# Mutating an antibody Fv against a DUF3301 domain-containing protein

The binder covers an exposed strand, its flanking loops and the end of a nearby helix on a DUF3301 domain-containing protein from a Gammaproteobacteria bacterium.

Target sequence: MNALTFLFALAILVWFWQNSLRFREYAVQKCKTVCRDMDLQLLDETVALHKFTLARDGSRQIKILRRYHFEFSLQGYDRYEGSITFLGQGVDHIQLDHPEGQIIMHHDQIKVLH

Starting Fv: VH: QVQLVQSGAEVKKPGSSVKVSCKASGGRFKIFAISWVRQAPGQGLEWMGWILALLDTTNYAQKFQGRVIITADESSNTAYMELNSLKSEDTAVYYCAKDGSIEIYRSGPSLDLDFNIWGQGTMVTVSS VL: DIVLTQTPLSLPVSLGDQASISCRSSQSVVDSNGDTLFHWYLQKPGQSPKLLIYKVSNRYSGVPDRFSGSGSGTDFTLKISRVEAEDLGVYFCSQTDYNNTATFGAGTKLELK

A model of the two together, with the target as the first chain:
């Protein structure tokens, strides 16, 4: 492997790292907005990527599926789990395991073809 | 666990209105649909409508459209059902009930209407 | 509008008997997740209804194992393997339609012979 090939591979890795950091910040902001609308407190440090794969959207285009898990609080001392799933750059759905019942918020333009 | 406590029994004359309250305790109702279901003496259950305060949306059974108004006060964690132009056949026990889980789309909510928590019921008697 | 037809309307039993209550819907409704939004409730004398079974076959929290739900399409059944005194009352089926509205069956009174 010559030096040029190594430098190109390194540049790709740096690009993926940078892109991943930007997307996590995007995911945090989306989670914050949803939690605020429901009088919930997002625990920012808990937002973590748990699934990264390829999937088809409703128009049959292949897009990157990213699922982040996060935790939220009702009263500041309690913790409950949630997830946000992205298909490409758009939110596919958000799930909250609220103690009073499960809440799922969908983007209704997304279809899973089987 | 959430509990639903309703206002007390009422006796009304035909042509008047009634407003029944349903206060949630032990949790917030705003993120779940609250339905109203009535039961005439010795009869079955009849769904009247729901409110989802989170989305500021309501849905009424066709039979009650135009006579029923379901509202919510988020500050008091209380839902209200107002039934207008009362008739003797409106004599019933009125229940509020909480939906279990919800799904929300940009086009609107999709509700299971699996009523997992019920209020104690409010007897409304319409007599002359 | 969905119409739910429960049979029988009255079901006399002895304690320890198996009981079976049927509910037929005028139309089949399946949500976008593939779930059938069909539920069962028990109303004991002088009490509010209580959820027993949701989405055809799922027992609600605290509901004993002797209760089971089954069915598909338009035909649904609630079974009680061994009737106990606390099981007496009126059983209602319910179905949710695509318009976020609920319909109840007329009820089945489970009572002692």
């Amino acid at each position: 492997m010559n030096a040029l090939t190594f430098l190109f591979a390194l540049a790709i890795l740096v690009w993926f790292w940078q892109n991943s950091l930007r997307f996590r910040e995007y995911a945090v902001q989306k989670c914050k907005t949803v939690c605020r609308d429901m009088d919930l407190q997002l625990l920012d440090e808990t937002v973590a990527l748990h699934k990264f794969t390829l999937a088809r959207d409703g128009s049959r285009q292949i897009k990157i599926l990213r699922r982040y898990h996060f935790e939220f609080s009702l009263q500041g001392y309690d913790r409950y789990e949630g997830s946000i799933t992205f298909l490409g750059q758009g939110v596919d759905h958000i799930q909250l395991d609220h103690p009073e019942g499960q809440i799922i918020m969908h983007h209704d333009q997304i279809k899973v073809l089987h | 666990q959430v509990q639903l406590v309703q206002s007390g029994a009422e006796v009304k004359k035909p042509g008047s209105s009634v407003k029944v309250s349903c206060k949630a305790s032990g949790g917030r109702f705003k993120i779940f649909a609250i339905s109203w279901v009535r039961q005439a003496p010795g009869q079955g259950l009849e769904w009247m409508g729901w409110i989802l305060a989170l989305l500021d949306t309501t849905n009424y059974a066709q039979k009650f459209q135009g006579r029923v108004i379901i509202t919510a006060d988020e500050s008091s964690n209380t839902a209200y059902m107002e039934l207008n132009s009362l008739k003797s056949e409106d004599t019933a026990v009125y229940y509020c009930a909480k939906d279990g889980s919800i799904e929300i789309y940009r086009s609107g909510p999709s509700l299971d209407l699996d009523f997992n928590i019920w209020g104690q019921g409010t007897m409304v008697t319409v007599s002359s | 509008d969905i119409v739910l037809t429960q049979t029988p309307l009255s079901l006399p039993v002895s304690l320890g008997d198996q009981a079976s209550i049927s509910c037929r819907s005028s139309q089949s409704v399946v949500d976008s997740n593939g779930d059938t939004l069909f539920h069962w409730y028990l109303q004991k004398p002088g009490q509010s209804p209580k959820l027993l079974i949701y989405k055809v076959s799922n027992r609600y929290s605290g509901v004993p194992d002797r209760f089971s739900g089954s069915g598909s399409g338009t035909d649904f059944t609630l079974k009680i393997s061994r009737v106990e005194a606390e099981d007496l009352g009126v059983y209602f089926c319910s179905q949710t339609d695509y318009n976020n509205t609920a319909t109840f069956g007329a009820g089945t009174k489970l009572e002692l012979k």

Every structure and binding effect described here is computed, not measured. Residues are numbered sequentially along each chain rather than by an antibody scheme. Each mutant is built on the working design, the best so far, which is initially the starting Fv.

## Heavy R28S/G100M/S101A

Q: Is heavy R28S/G100M/S101A predicted to strengthen or weaken binding?

A: Neither; predicted binding stays about the same, and the working design is kept. Heavy residue 28 makes no lasting contact as arginine or serine, and heavy Met100, like the glycine, only grazes the target. Heavy Ala101 still rests against target Gln102 but loses serine's hydrogen bond to its backbone. The pose shifts, and that bond appears dispensable here.

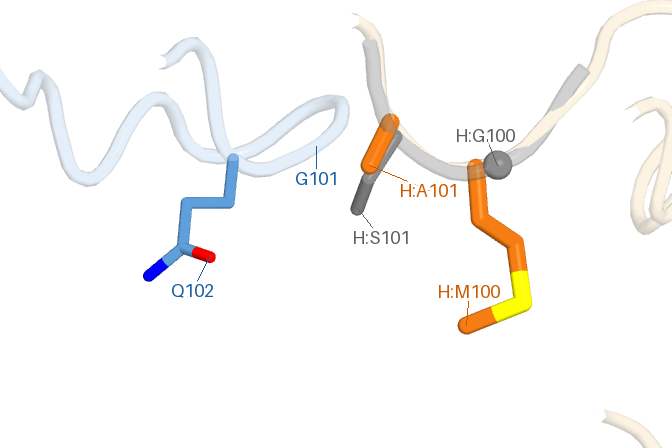
Heavy G100M/S101A near target Gly101 and Gln102, with old side chains gray, new ones orange and target residues blue. Each close-up shows one of several predicted models, with close polar atoms joined by dashes; the text counts only contacts that most of the models share.

## Heavy S101A/I104T/Y105F

Q: Would heavy S101A/I104T/Y105F make the binder better?

A: Probably not; it is predicted to be worse. No reliable pose emerges, so only the old contacts offer clues. Heavy Ile104 lies against target Met105, and heavy Tyr105 against target His106. Since heavy S101A is tolerated in the previous mutant, suspicion falls on the smaller, more polar threonine or the missing tyrosine hydroxyl.

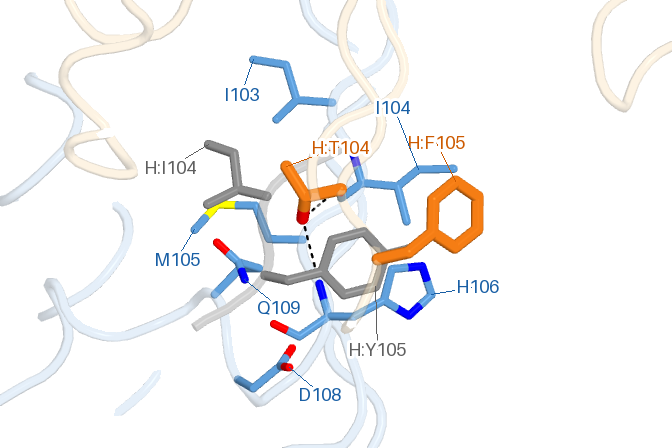
Heavy I104T/Y105F beside target Ile103, Met105 and His106.

## Heavy F32D/I104Y

Q: How does heavy F32D/I104Y affect binding?

A: Predicted binding is impaired, and the pose is uncertain. Heavy Phe32 normally touches target Glu100, Gly101 and Ile103, so aspartate would bring a negative charge near a glutamate. Heavy Tyr104 may also be too bulky beside target Met105.

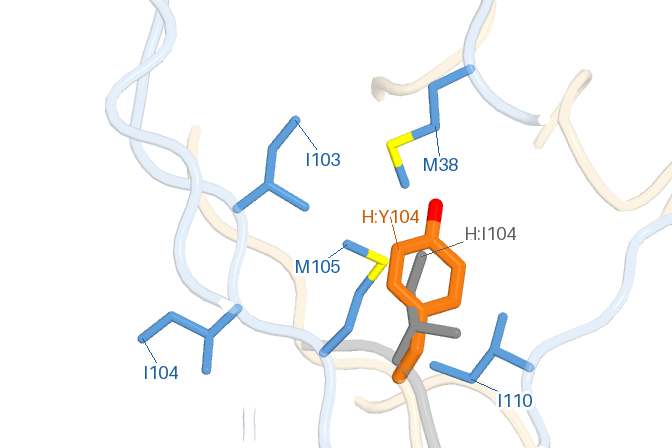
Heavy I104Y with target Met38, Ile103, Met105 and Ile110.

## Heavy K30N/E103Y

Q: If heavy K30N/E103Y were built, would it beat the working design?

A: Probably not; it is expected to fall short. Neutral asparagine cannot keep heavy Lys30's salt bridge to target Asp39, and tyrosine adds a large ring where heavy Glu103 meets target Ile104. Without a dependable pose, either could be responsible.

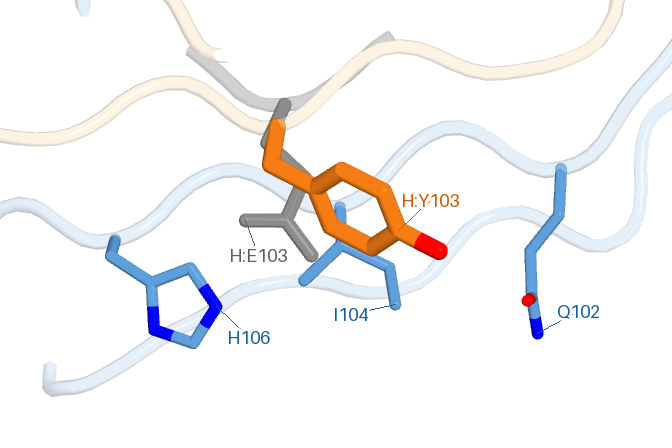
Heavy E103Y near target Gln102, Ile104 and His106.

## Heavy F32S/E103Y

Q: Would heavy F32S/E103Y bind more weakly or more strongly than the working design?

A: More weakly, by prediction, with no settled pose. Serine removes the heavy Phe32 ring from target Glu100, Gly101 and Ile103. Heavy E103Y, beside target Ile104, again accompanies a loss, but its own effect is not isolated.

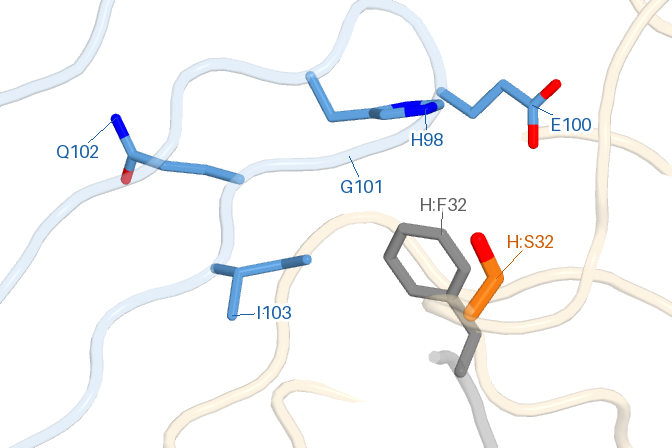
Heavy F32S beside target Glu100, Gly101 and Ile103.

## Heavy G26E/I31Y/I102S

Q: Is heavy G26E/I31Y/I102S predicted to strengthen or weaken binding?

A: It is predicted to weaken it, leaving the new contacts unclear. Heavy Ile102 pairs its backbone with target Gln102 and Ile104 while covering target Ile103, a nonpolar contact that serine would probably sacrifice. Heavy Glu26 could repel target Glu100, and tyrosine changes the shape that heavy Ile31 presents to target Met38, His98 and Ile103. No single mutation can be blamed.

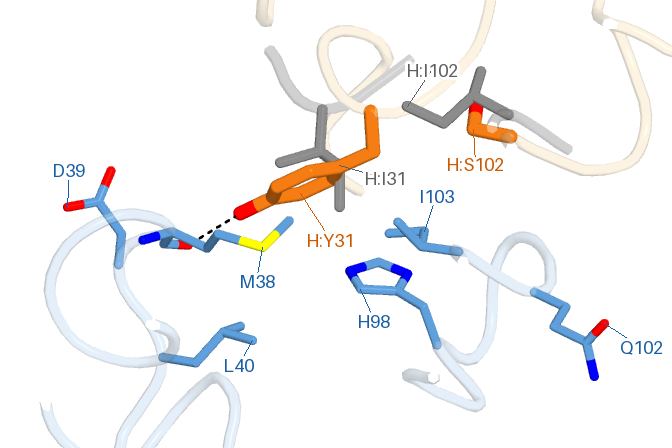
Heavy I31Y/I102S with target Met38, His98, Gln102 and Ile103.

## Heavy G100H/Y105T

Q: Would heavy G100H/Y105T improve the binder?

A: Probably not; it looks worse in the prediction and cannot be placed reliably. Histidine adds bulk where heavy Gly100 skims target residues 100 to 102. Threonine may be too short to replace the heavy Tyr105 ring against target His106.

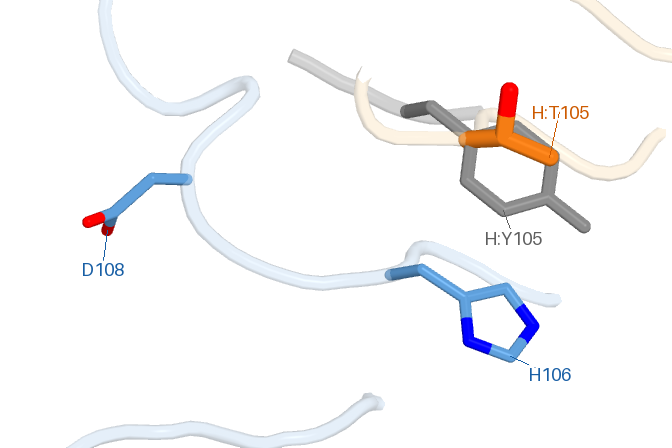
Heavy Y105T near target His106 and Asp108.

## Heavy I31S/Y105T

Q: What is the binding outcome of heavy I31S/Y105T?

A: Computed binding is impaired, with no trustworthy pose. Both mutations substitute small polar side chains, plausibly uncovering target Met38, His98 and Ile103 beneath heavy Ile31, and target His106 beneath heavy Tyr105.

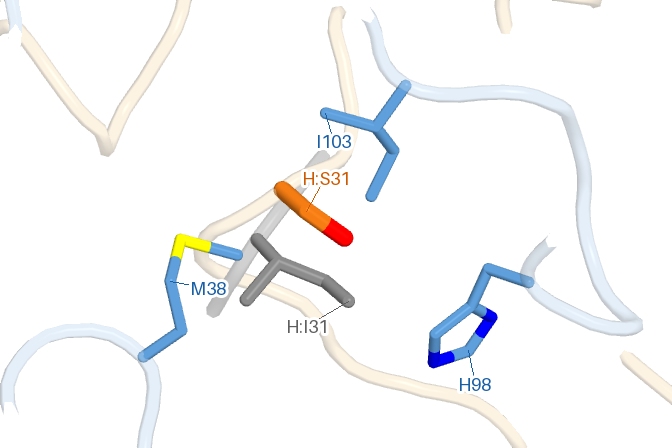
Heavy I31S with target Met38, His98 and Ile103.

## Heavy G27K/L54P/I102F

Q: Once built, would heavy G27K/L54P/I102F outdo the working design?

A: Probably not; its predicted binding falls short, and its placement is unresolved. Heavy Gly27 has no stable contact to lose. Proline may distort the loop holding heavy Leu54 against target Met38, while heavy Phe102 may crowd target Ile103 and disturb the strand pairing.

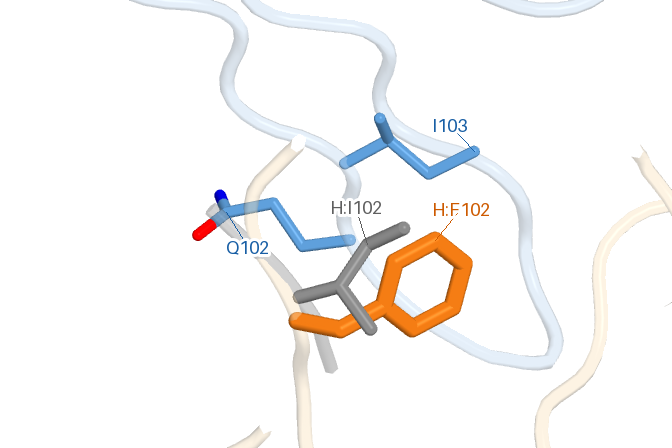
Heavy I102F beside target Gln102 and Ile103.

## Heavy G100F/I104N

Q: Would heavy G100F/I104N be a weaker binder or a stronger one?

A: Weaker, the prediction suggests, with no clear pose. Heavy Ile104 pairs its backbone with target Ile104 and His106 and touches target Met105, a poor partner for polar asparagine. A phenyl ring may also fit badly in place of heavy Gly100.

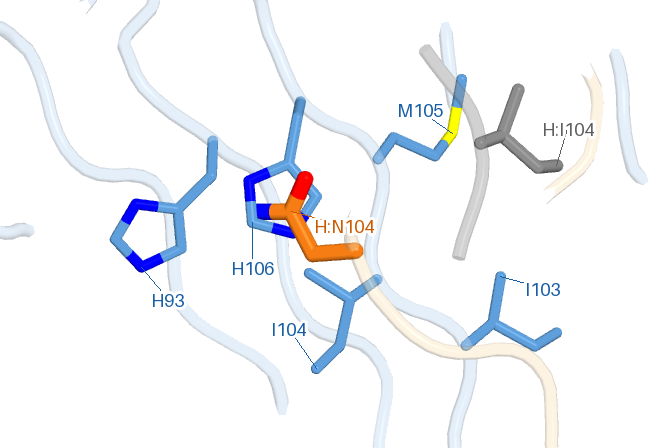
Heavy I104N, laid onto the earlier design's pose, near target Ile104, Met105 and His106.

## Heavy R28F/I31Y/G100P

Q: Is heavy R28F/I31Y/G100P predicted to strengthen or weaken binding?

A: It is predicted to strengthen it greatly, and this mutant becomes the working design. Where arginine had no lasting contact, heavy Phe28 settles against target Leu74, His98, Glu100 and Ile103. Heavy Tyr31 keeps isoleucine's contacts with target Met38 and Ile103, trades target His98 for Leu74, and hydrogen-bonds to the target Met38 backbone. Heavy Pro100 turns a glancing approach into a backbone hydrogen bond with target Gln102.

The pose shifts: heavy Glu103 gains a hydrogen bond to target His106, heavy Phe32 leaves target Ile103, and heavy Ser101 loses its bond to target Gln102. The rings probably cover a largely nonpolar patch while proline steadies the loop, but the credit belongs to the set. Heavy I31Y also appears in an earlier losing mutant, so a poor combination need not condemn each member.

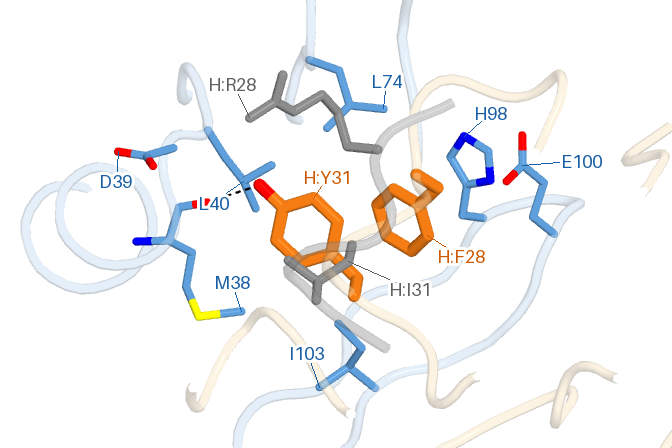
Heavy R28F/I31Y with target Met38, Leu74, His98 and Ile103.

## Heavy G27S and light N100G

Q: Would heavy G27S with light N100G make the binder better?

A: Probably, yes; predicted binding improves, and both mutations are carried forward. Heavy Ser27 retains the backbone hydrogen bond that glycine now makes to target Glu100. Light Gly100 gives up asparagine's faint touch on target Lys111.

These local contacts do not explain the gain, which may be indirect. Heavy Phe28 reaches target Gly101, and heavy Tyr31 adds a hydrogen bond to the target Asp39 backbone, although heavy Phe32 leaves target Glu100 and heavy Glu103 leaves target Ile104.

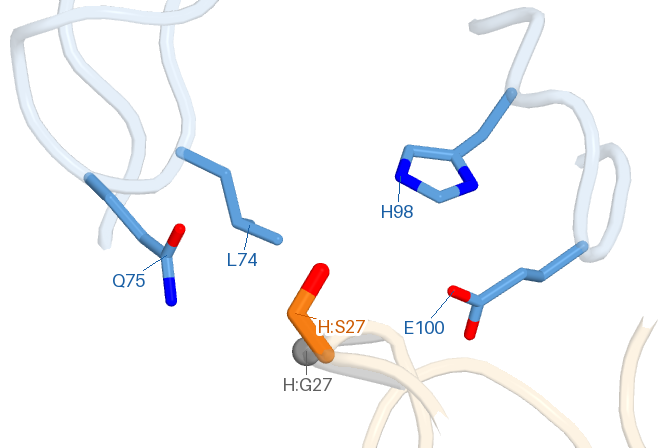
Heavy G27S near target Leu74, Gln75, His98 and Glu100.

## Heavy Y105Q/R106D and light G100A

Q: How does binding respond to heavy Y105Q/R106D with light G100A?

A: Predicted binding is severely impaired, so the working design stands. Heavy Gln105 still touches target His106 but loses tyrosine's hydrogen bond to it and its packing against target Gln109 and Lys111. Heavy Arg106 forms a salt bridge with target Asp108 and a backbone bond with target Gln109; aspartate merely brushes target His106, perhaps because the reversed charge is repelled. Light residue 100 stays out of contact. Elsewhere, heavy Tyr31 loses its bond to target Asp39, while heavy Glu103 regains target Ile104.

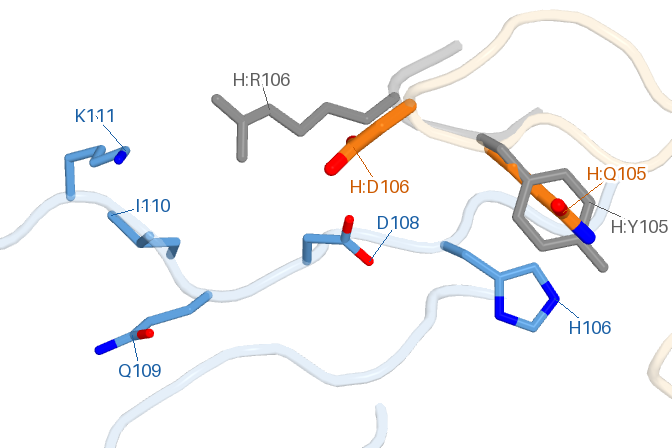
Heavy Y105Q/R106D with target His106, Asp108, Gln109 and Lys111.

## Heavy I104L/S110K

Q: Assuming heavy I104L/S110K were built, would it beat the working design?

A: Most likely, yes; it is predicted to bind better and is adopted. Heavy Leu104 preserves the backbone pairing and extends its packing from target Met105 to target Ile103 and Ile110. Heavy Lys110 drops serine's contact with target Lys111, and heavy Phe28 leaves target Leu74. Leucine branches farther from the backbone than isoleucine and may fill this nonpolar site better, though it is not tested alone.

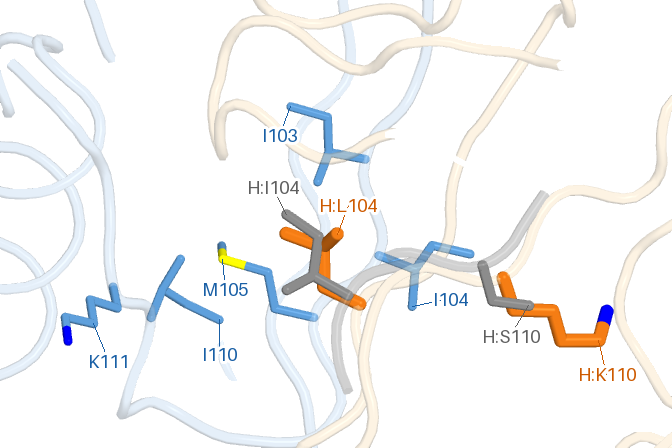
Heavy I104L/S110K with target Ile103, Met105, Ile110 and Lys111.

## Heavy G27S/R28F/I31Y/G100P/I104L/S110K and light N100G

Together, these mutations give the best design overall, predicted to bind far better than the start.

Final Fv: VH: QVQLVQSGAEVKKPGSSVKVSCKASGSFFKYFAISWVRQAPGQGLEWMGWILALLDTTNYAQKFQGRVIITADESSNTAYMELNSLKSEDTAVYYCAKDPSIELYRSGPKLDLDFNIWGQGTMVTVSS VL: DIVLTQTPLSLPVSLGDQASISCRSSQSVVDSNGDTLFHWYLQKPGQSPKLLIYKVSNRYSGVPDRFSGSGSGTDFTLKISRVEAEDLGVYFCSQTDYNGTATFGAGTKLELK

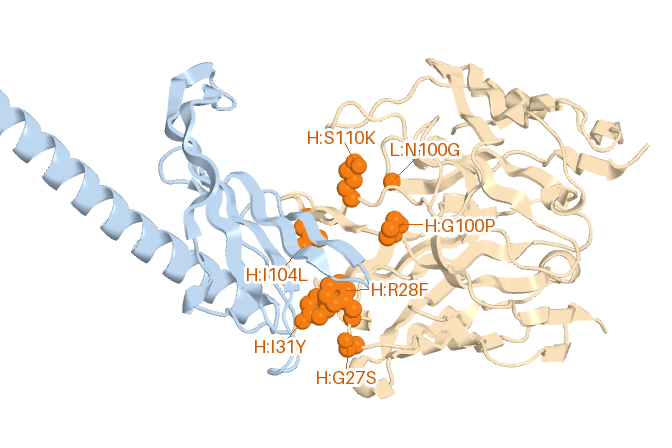
The final complex, with the target pale blue, the binder pale orange and side chains that differ from the start as orange spheres.

## What this target wants

The predictions favor a heavy CDR3 that pairs its backbone with target Gln102, Ile104 and His106, using heavy Pro100 and aliphatic side chains at heavy 102 and 104. They also favor aromatic rings at heavy 28 and 31 over the patch around target Met38, His98 and Ile103. Around this core, the best design keeps heavy Leu54 on target Met38, heavy Lys30 by target Asp39, heavy Glu103 and Tyr105 on target His106, and heavy Arg106 against target His107 and Gln109.

Because the mutations come in groups, the warnings are inferences. The predictions argue against small polar residues at heavy 31, 32, 102 and 104, aromatic rings at heavy 102 to 104, removing the ring at heavy 105, and a negative charge at heavy 106.